Client: The target is a helix-turn-helix domain-containing protein from Flavobacteriaceae: MSESFSLELKNKLEHLMSSEKLYLRHELRLDDIAELLDISRHHASQVINENFNLNFYDFVNAYRIEEAKAKLCSGFENSSESISDIAYQCGFNNRVSFYKAFKKITHTTPTEFMIRAA

The starting nanobody, numbered sequentially along its chain, is: QVQLVESGGGLVQAGGSLRLSCAASESISSLQSMGWFRQAPGPEREFVATINLKRGRTYYRNSVKGRFTISRDNAKNTVYLQMNNMKPEDTAVYYCAAEPPSSWDDPNANDYWGQGTQVTVSS

Co-folded model of the target and the binder:
């Protein structure tokens, strides 16, 4: 795949992710990305790896964690919601996956993040 | 330690309904949340529906919204999953899970899990 074509697909993918919020879909698969870009599953993986240096799982989780950070910053109250509530709203299938992704990407815990944002 | 016992699984025709029950060995009002997860043939156990037991808010996997309803009965320490308009893709082992209190920043905190109940949707 040429570098210029790969960059074109990167830009289209970013636009689709932001405009349709695909990352909030719990069942989002690499095949779905491939279909939307009209390329093979292999090429979709290649576009993500080459342009973001991430596999599909980590690529999607990066968007999900940005959504989670926005929710935590917007006046979220700990007494009214659990970490699980945020995880599920952001497309994660379980609390453990959310916590691992959050810490991997932000290098902090959700509670530490909320305290610093307040 | 909380024990969770699922019941109500079985075989159902596409378009049909089933109701799953999850009875807890202790008061569910002391838990943060309870919910349902499922494992289809494939690699991952996936979120289906949860209820925040402090506020009563419910959350659903996108593919089941409008078809499945989670509810609770605090007096019976039981959480239910009403599954309507079932599809073959809903075929899975369904597990009940409960989130203990004070699990906010503990990535190794174990949820409580039931043994699972098979749900099979035939076309």
């Amino acid at each position: 795949m040429s570098e210029s074509f790969s960059l074109e697909l990167k830009n289209k993918l970013e636009h689709l992710m932001s405009s349709e919020k695909l990352y909030l879909r719990h069942e989002l698969r690499l095949d779905d990305i491939a279909e939307l870009l009209d390329i093979s599953r292999h090429h979709a993986s290649q576009v993500i790896n080459e342009n973001f240096n991430l596999n599909f799982y980590d690529f999607v989780n990066a968007y999900r964690i940005e959504e989670a950070k926005a929710k935590l910053c917007s006046g979220f109250e700990n007494s009214s919601e659990s970490i699980s509530d945020i995880a599920y709203q952001c497309g994660f299938n379980n609390r453990v996956s959310f916590y691992k992704a959050f810490k991997k990407i932000t290098h902090t815990t959700p509670t530490e993040f909320m305290i610093r944002a307040a | 330690q909380v024990q969770l016992v699922e019941s109500g699984g079985g075989l159902v025709q596409a378009g049909g309904s089933l109701r799953l029950s999850c009875a807890a060995s202790e008061s569910i009002s002391s838990l943060q949340s309870m919910g349902w997860f499922r494992q289809a043939p494939g690699p991952e156990r996936e979120f289906v529906a949860t209820i925040n037991l402090k506020r009563g808010r419910t959350y659903y996997r996108n593919s089941v919204k409008g078809r499945f309803t989670i509810s609770r009965d605090n007096a019976k320490n039981t959480v239910y999953l009403q599954m309507n308009n079932m599809k073959p893709e809903d075929t899975a082992v369904y597990y009940c899970a409960a989130e203990p209190p004070s699990s906010w920043d503990d990535p190794n905190a174990n949820d409580y899990w039931g043994q699972g109940t098979q749900v099979t949707v035939s076309s």

Where does it sit?

Consultant: Its CDR2 faces the target's stretch from Ser80 to Gln89, framework residues meet Tyr88 and the loop around His26, and CDR3 reaches Arg95, Tyr99 and Thr111. All structures and binding effects here are computed, not measured. Each design is compared with its parent, the best so far.

Client: What do Thr50 to Phe and Tyr59 to Ile, both in CDR2, do?

Consultant: The calculation strongly favors them, making this the parent. Thr50 touches only the target's Tyr88, while Phe also covers Ser84 and Asp85. Ile59 gives up hydrogen bonds to target Glu81 and Gln89 but adds packing on Tyr88. Fuller burial of that ring may explain the pair's gain.

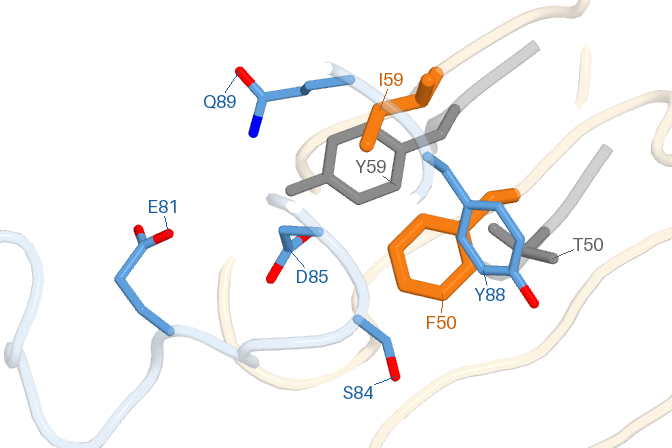
Thr50 to Phe and Tyr59 to Ile near Asp85, Tyr88 and Gln89, with old side chains gray, new ones orange and target residues blue. Only one of the repeated predictions is pictured each time, with dashes for its possible hydrogen bonds; the text counts only contacts that most of the models share.

Client: And Phe50 to Asn with Asn52 to Tyr?

Consultant: That is strongly disfavored, and no reliable pose emerges. In the parent, Asn52 hydrogen-bonds to the target's Asp85 and Ser80 backbone. Tyr may be too bulky there, while Asn50 offers less packing surface than Phe.

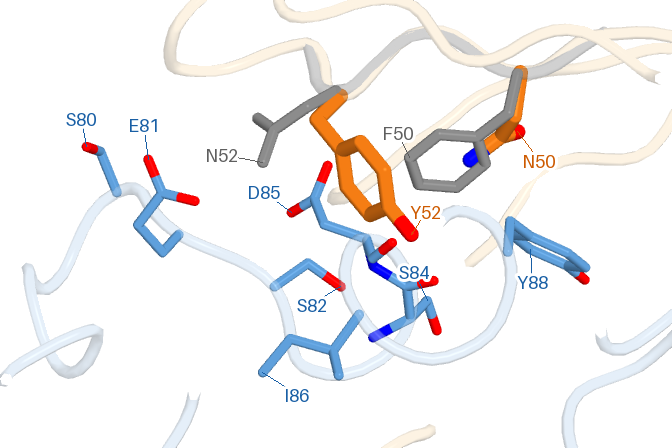
Phe50 to Asn and Asn52 to Tyr, overlaid on the parent's pose near target Ser80, Asp85 and Tyr88.

Client: How about Lys54 to Arg and Arg55 to Ser in CDR2, with Trp104 to Ser in CDR3?

Consultant: These are favored and carried forward. Both CDR2 positions now only graze the target's Ser80, and Arg55's salt bridge to Glu81 is gone. Ser104 trades Trp's contacts with target Ile83 and Thr111 for a backbone hydrogen bond to Tyr99. The binder's Asp105 gains contacts with Tyr99 and Thr109, so removing the large ring may let CDR3 settle better.

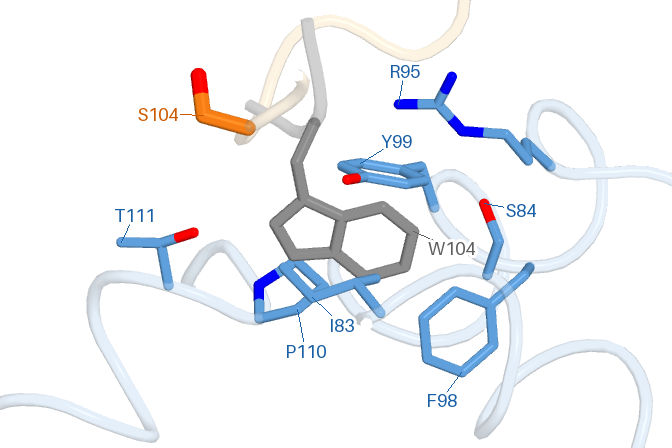
Trp104 to Ser, with target Ile83, Tyr99 and Thr111.

Client: What about Phe50 to Gly with Ala109 to Leu in CDR3?

Consultant: The calculation strongly disfavors the pair. Gly has no side chain to cover the target's Ser84, Asp85 and Tyr88, and the binder's Asn52 stops packing on Asp85. Leu109, like Ala, hardly reaches target Arg95, so the gap at 50 is the likelier cause.

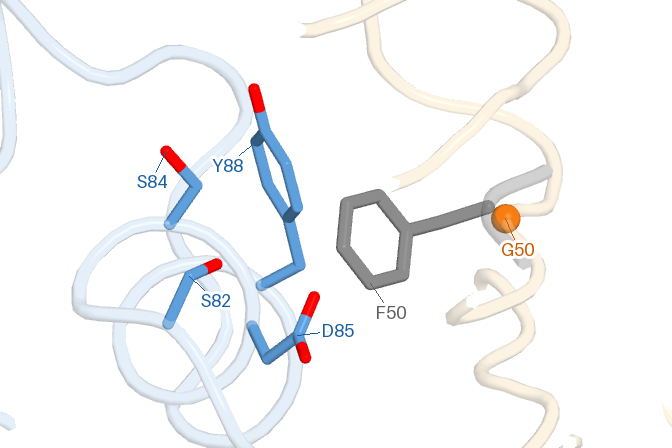
Phe50 to Gly, facing target Ser84, Asp85 and Tyr88.

Client: Suppose we take Arg54 to Lys, Ser55 to Arg and, in CDR3, Pro107 to Met?

Consultant: The result is strongly disfavored, with no dependable placement. The first two restore starting residues. Pro107 rests on the target's Arg95, Val96 and Tyr99, and its ring restrains the backbone, so flexible Met might loosen the loop.

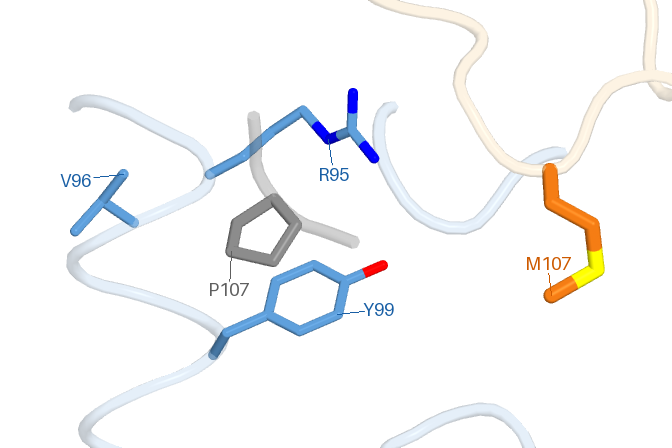
Pro107 to Met, superimposed on the parent's pose beside target Arg95, Val96 and Tyr99.

Client: Ile59 to Val and Pro107 to Phe?

Consultant: Disfavored by the calculation. Val, one carbon shorter, keeps the target's Tyr88 and Gln89 but loses Asp85. Phe107 keeps target Val96 and Tyr99 and exchanges Arg95 for Lys100. Either change could be responsible.

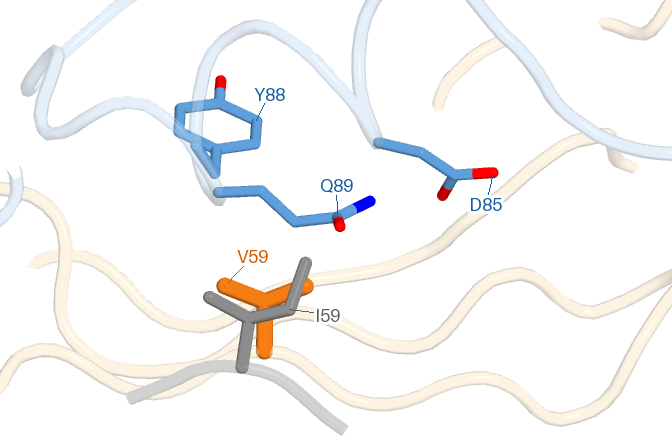
Ile59 to Val, against target Asp85, Tyr88 and Gln89.

Client: What happens in CDR3 with Asp105 to Asn, Asp106 to Glu and Asp111 to Gly?

Consultant: They are strongly disfavored, and the pose becomes uncertain. In the parent, Asp105 hydrogen-bonds to the target's Thr109 and Thr111, including the latter's backbone. Asp106 makes a backbone hydrogen bond to target Arg95, with which Asp111 forms a salt bridge. Removing two negative charges plausibly weakens both anchors.

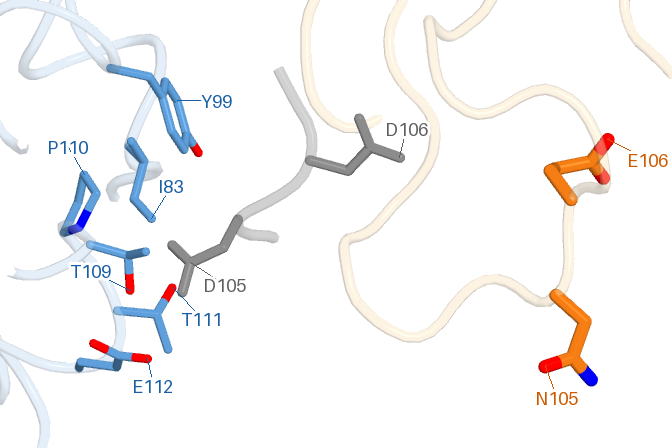
Asp105 to Asn and Asp106 to Glu, laid on the parent's pose near target Tyr99, Thr109 and Thr111.

Client: And Phe50 to Pro, Ile59 to Arg and CDR3's Ser103 to Gly?

Consultant: The calculation disfavors this design. Pro50 retains only the target's Tyr88, and Arg59 loses Asp85 despite its opposite charge. Position 103 has no stable contact either way. The framework gains hydrogen bonds elsewhere, but its Glu46 comes near target Glu27, a possible repulsion.

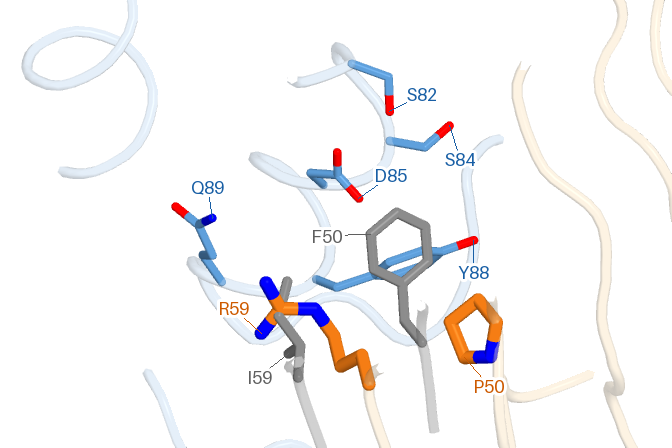
Phe50 to Pro and Ile59 to Arg, with target Ser84, Asp85, Tyr88 and Gln89.

Client: How do Phe50 to Asn, Asp105 to Glu and Pro107 to Ile fare?

Consultant: Together they are disfavored. Glu105 preserves the hydrogen bonds to the target's threonines and adds Pro110. However, Asn50 keeps only target Tyr88, and Ile107 only Tyr99, so lost packing seems a likelier cause than the longer acid.

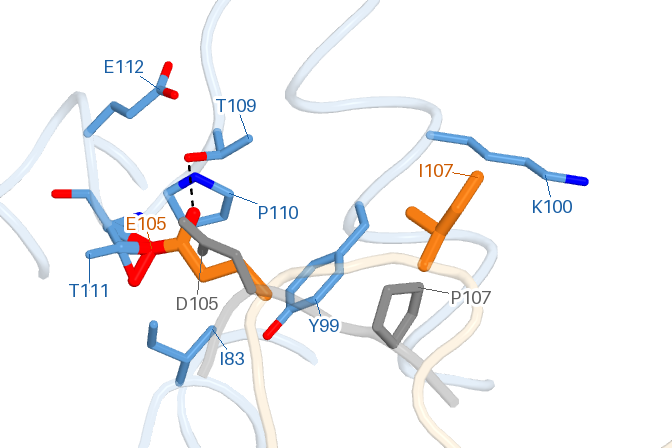
Asp105 to Glu and Pro107 to Ile, near target Tyr99, Thr109, Pro110 and Thr111.

Client: What of Gln32 to Ser in CDR1, with Ser103 to Gln and Pro107 to Val?

Consultant: That combination is strongly disfavored. Gln32 hydrogen-bonds to the target's Ser80 backbone and packs on Ser82, whereas the shorter Ser just brushes Ser82. Val107 loses target Val96, and Gln103 makes only glancing contacts that apparently cannot compensate.

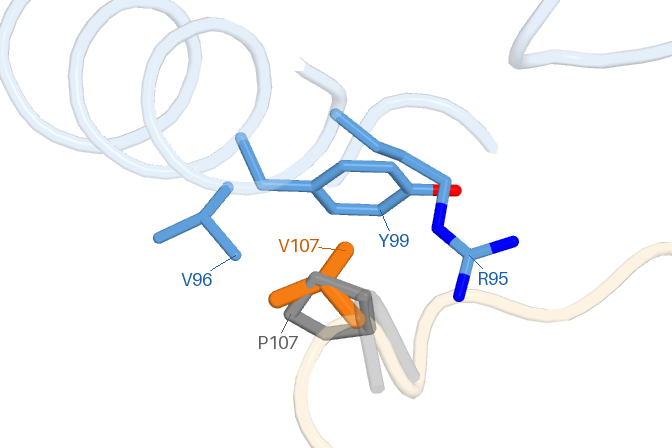
Pro107 to Val, beside target Arg95, Val96 and Tyr99.

Client: Phe50 to Arg with Ala109 to Asp?

Consultant: Favored by the calculation, this becomes the parent. Arg50 still packs on the target's Tyr88 and forms a salt bridge with Asp85, suggesting that a long chain with a positive tip suits both neighbors. Asp109 only skims target Arg95, though its charge may contribute.

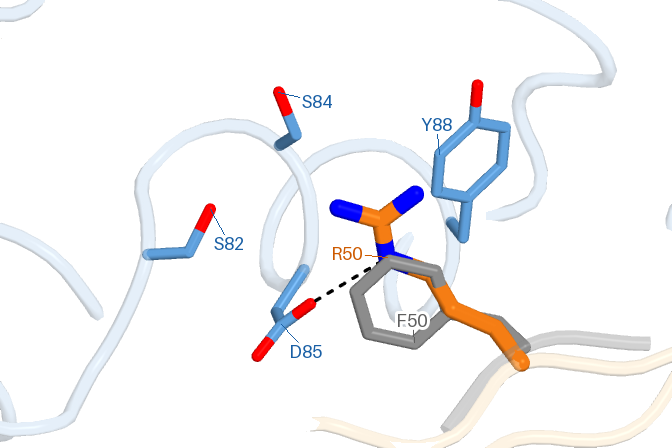
Phe50 to Arg, with target Asp85 and Tyr88.

Client: What about Ser33 to Ala in CDR1, plus Pro100 to Arg and Asn110 to Glu in CDR3?

Consultant: The calculation favors them, and all are kept. Asn110 only grazes the target's Arg95, while Glu hydrogen-bonds to Tyr88. Ala33 loses a faint contact with target Asp85, and position 100 has no steady contact before or after. The binder's Arg50 gains Ser82 and Ser84, and its Asn108 a backbone hydrogen bond to Arg95, so some benefit may be indirect.

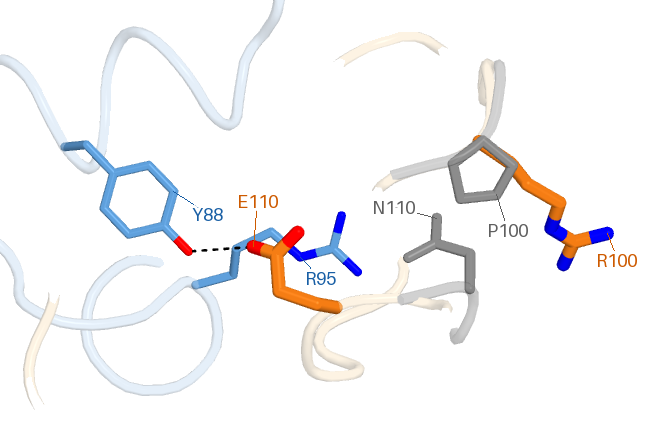
Asn110 to Glu and Pro100 to Arg near target Tyr88 and Arg95, with the old binder laid onto the new pose.

Client: And Arg50 to Thr, Arg57 to Ser in CDR2, and Asn108 to Asp?

Consultant: This design is strongly disfavored. Two salt bridges disappear, Arg50's to the target's Asp85 and Arg57's to Glu81, and Thr50 touches only Tyr88. Asp108 loses the bond to target Arg95, and the binder's Glu110 lets go of Tyr88. Leaving the acidic patch unpaired probably costs much.

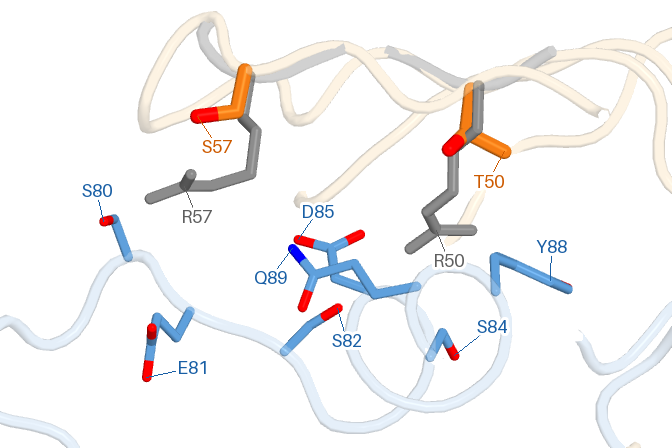
Arg50 to Thr and Arg57 to Ser, facing target Glu81, Asp85 and Tyr88.

Client: How about Asp106 to Asn, Pro107 to Leu and Glu110 to Lys?

Consultant: The calculation is about neutral, so the parent stays. Asn106 loses a marginal contact with the target's Tyr99, while Leu107 packs on that ring as Pro does, showing that proline is not indispensable. Lys110 drops the hydrogen bond to target Tyr88, perhaps offset by a new salt bridge from the binder's Arg57 to Asp85.

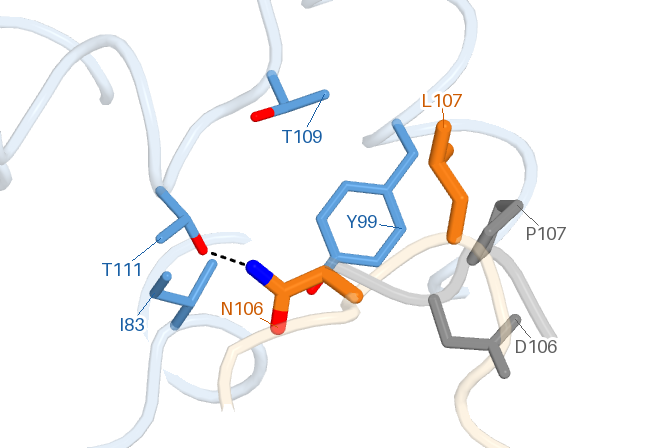
Asp106 to Asn and Pro107 to Leu, near target Tyr99.

Client: What do Arg50 to Thr and Asn52 to Trp give?

Consultant: A strongly disfavored design that cannot be placed with confidence. Thr cannot supply Arg's salt bridge to the target's Asp85, and Trp probably crowds the spot where Asn52 bonds to Asp85 and the Ser80 backbone.

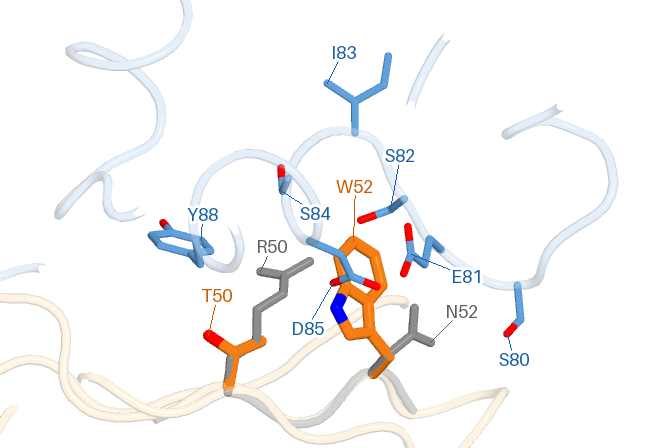
Arg50 to Thr and Asn52 to Trp, overlaid on the parent's pose near target Ser80, Asp85 and Tyr88.

Client: Which design comes out best?

Consultant: The one carrying Ala33, Arg50, Arg54, Ser55, Ile59, Arg100, Ser104, Asp109 and Glu110. It is strongly favored over the start, with a confidently predicted interface: QVQLVESGGGLVQAGGSLRLSCAASESISSLQAMGWFRQAPGPEREFVARINLRSGRTIYRNSVKGRFTISRDNAKNTVYLQMNNMKPEDTAVYYCAAERPSSSDDPNDEDYWGQGTQVTVSS

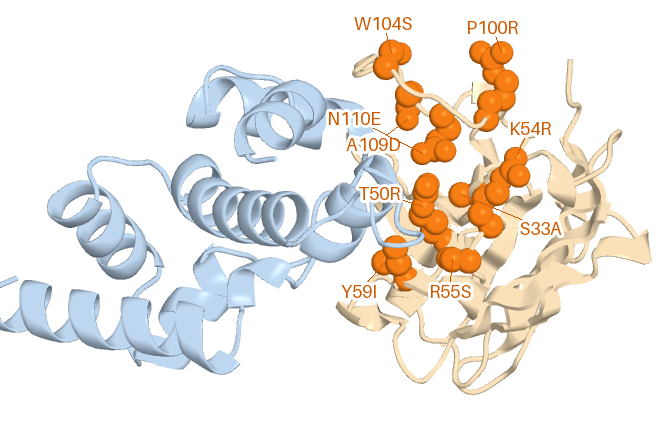
The final complex, with the target pale blue, the binder pale orange and side chains that differ from the start as orange spheres.

Client: So what does this target want from a binder?

Consultant: Substitutions come in groups, so individual roles are inferred. The predictions favor positive charge against the target's Asp85 and Glu81, from Arg50 and Arg57, with compact, polar Asn52 beside them. They favor covering target Tyr88 with Ile59, Arg50 and the framework's Phe37 and Phe47, while framework residues 61 to 63 meet the loop around Glu27 and Gln32 reaches Ser82.

In CDR3, they favor an acid at 105 for the target's Thr109 and Thr111, a small residue at 104, Pro or perhaps Leu at 107 against Tyr99, and acids such as Glu99 near Arg95. They argue against short side chains at 50, large aromatics at 52, and stripping the charges that pair with the target's acidic patch or Arg95.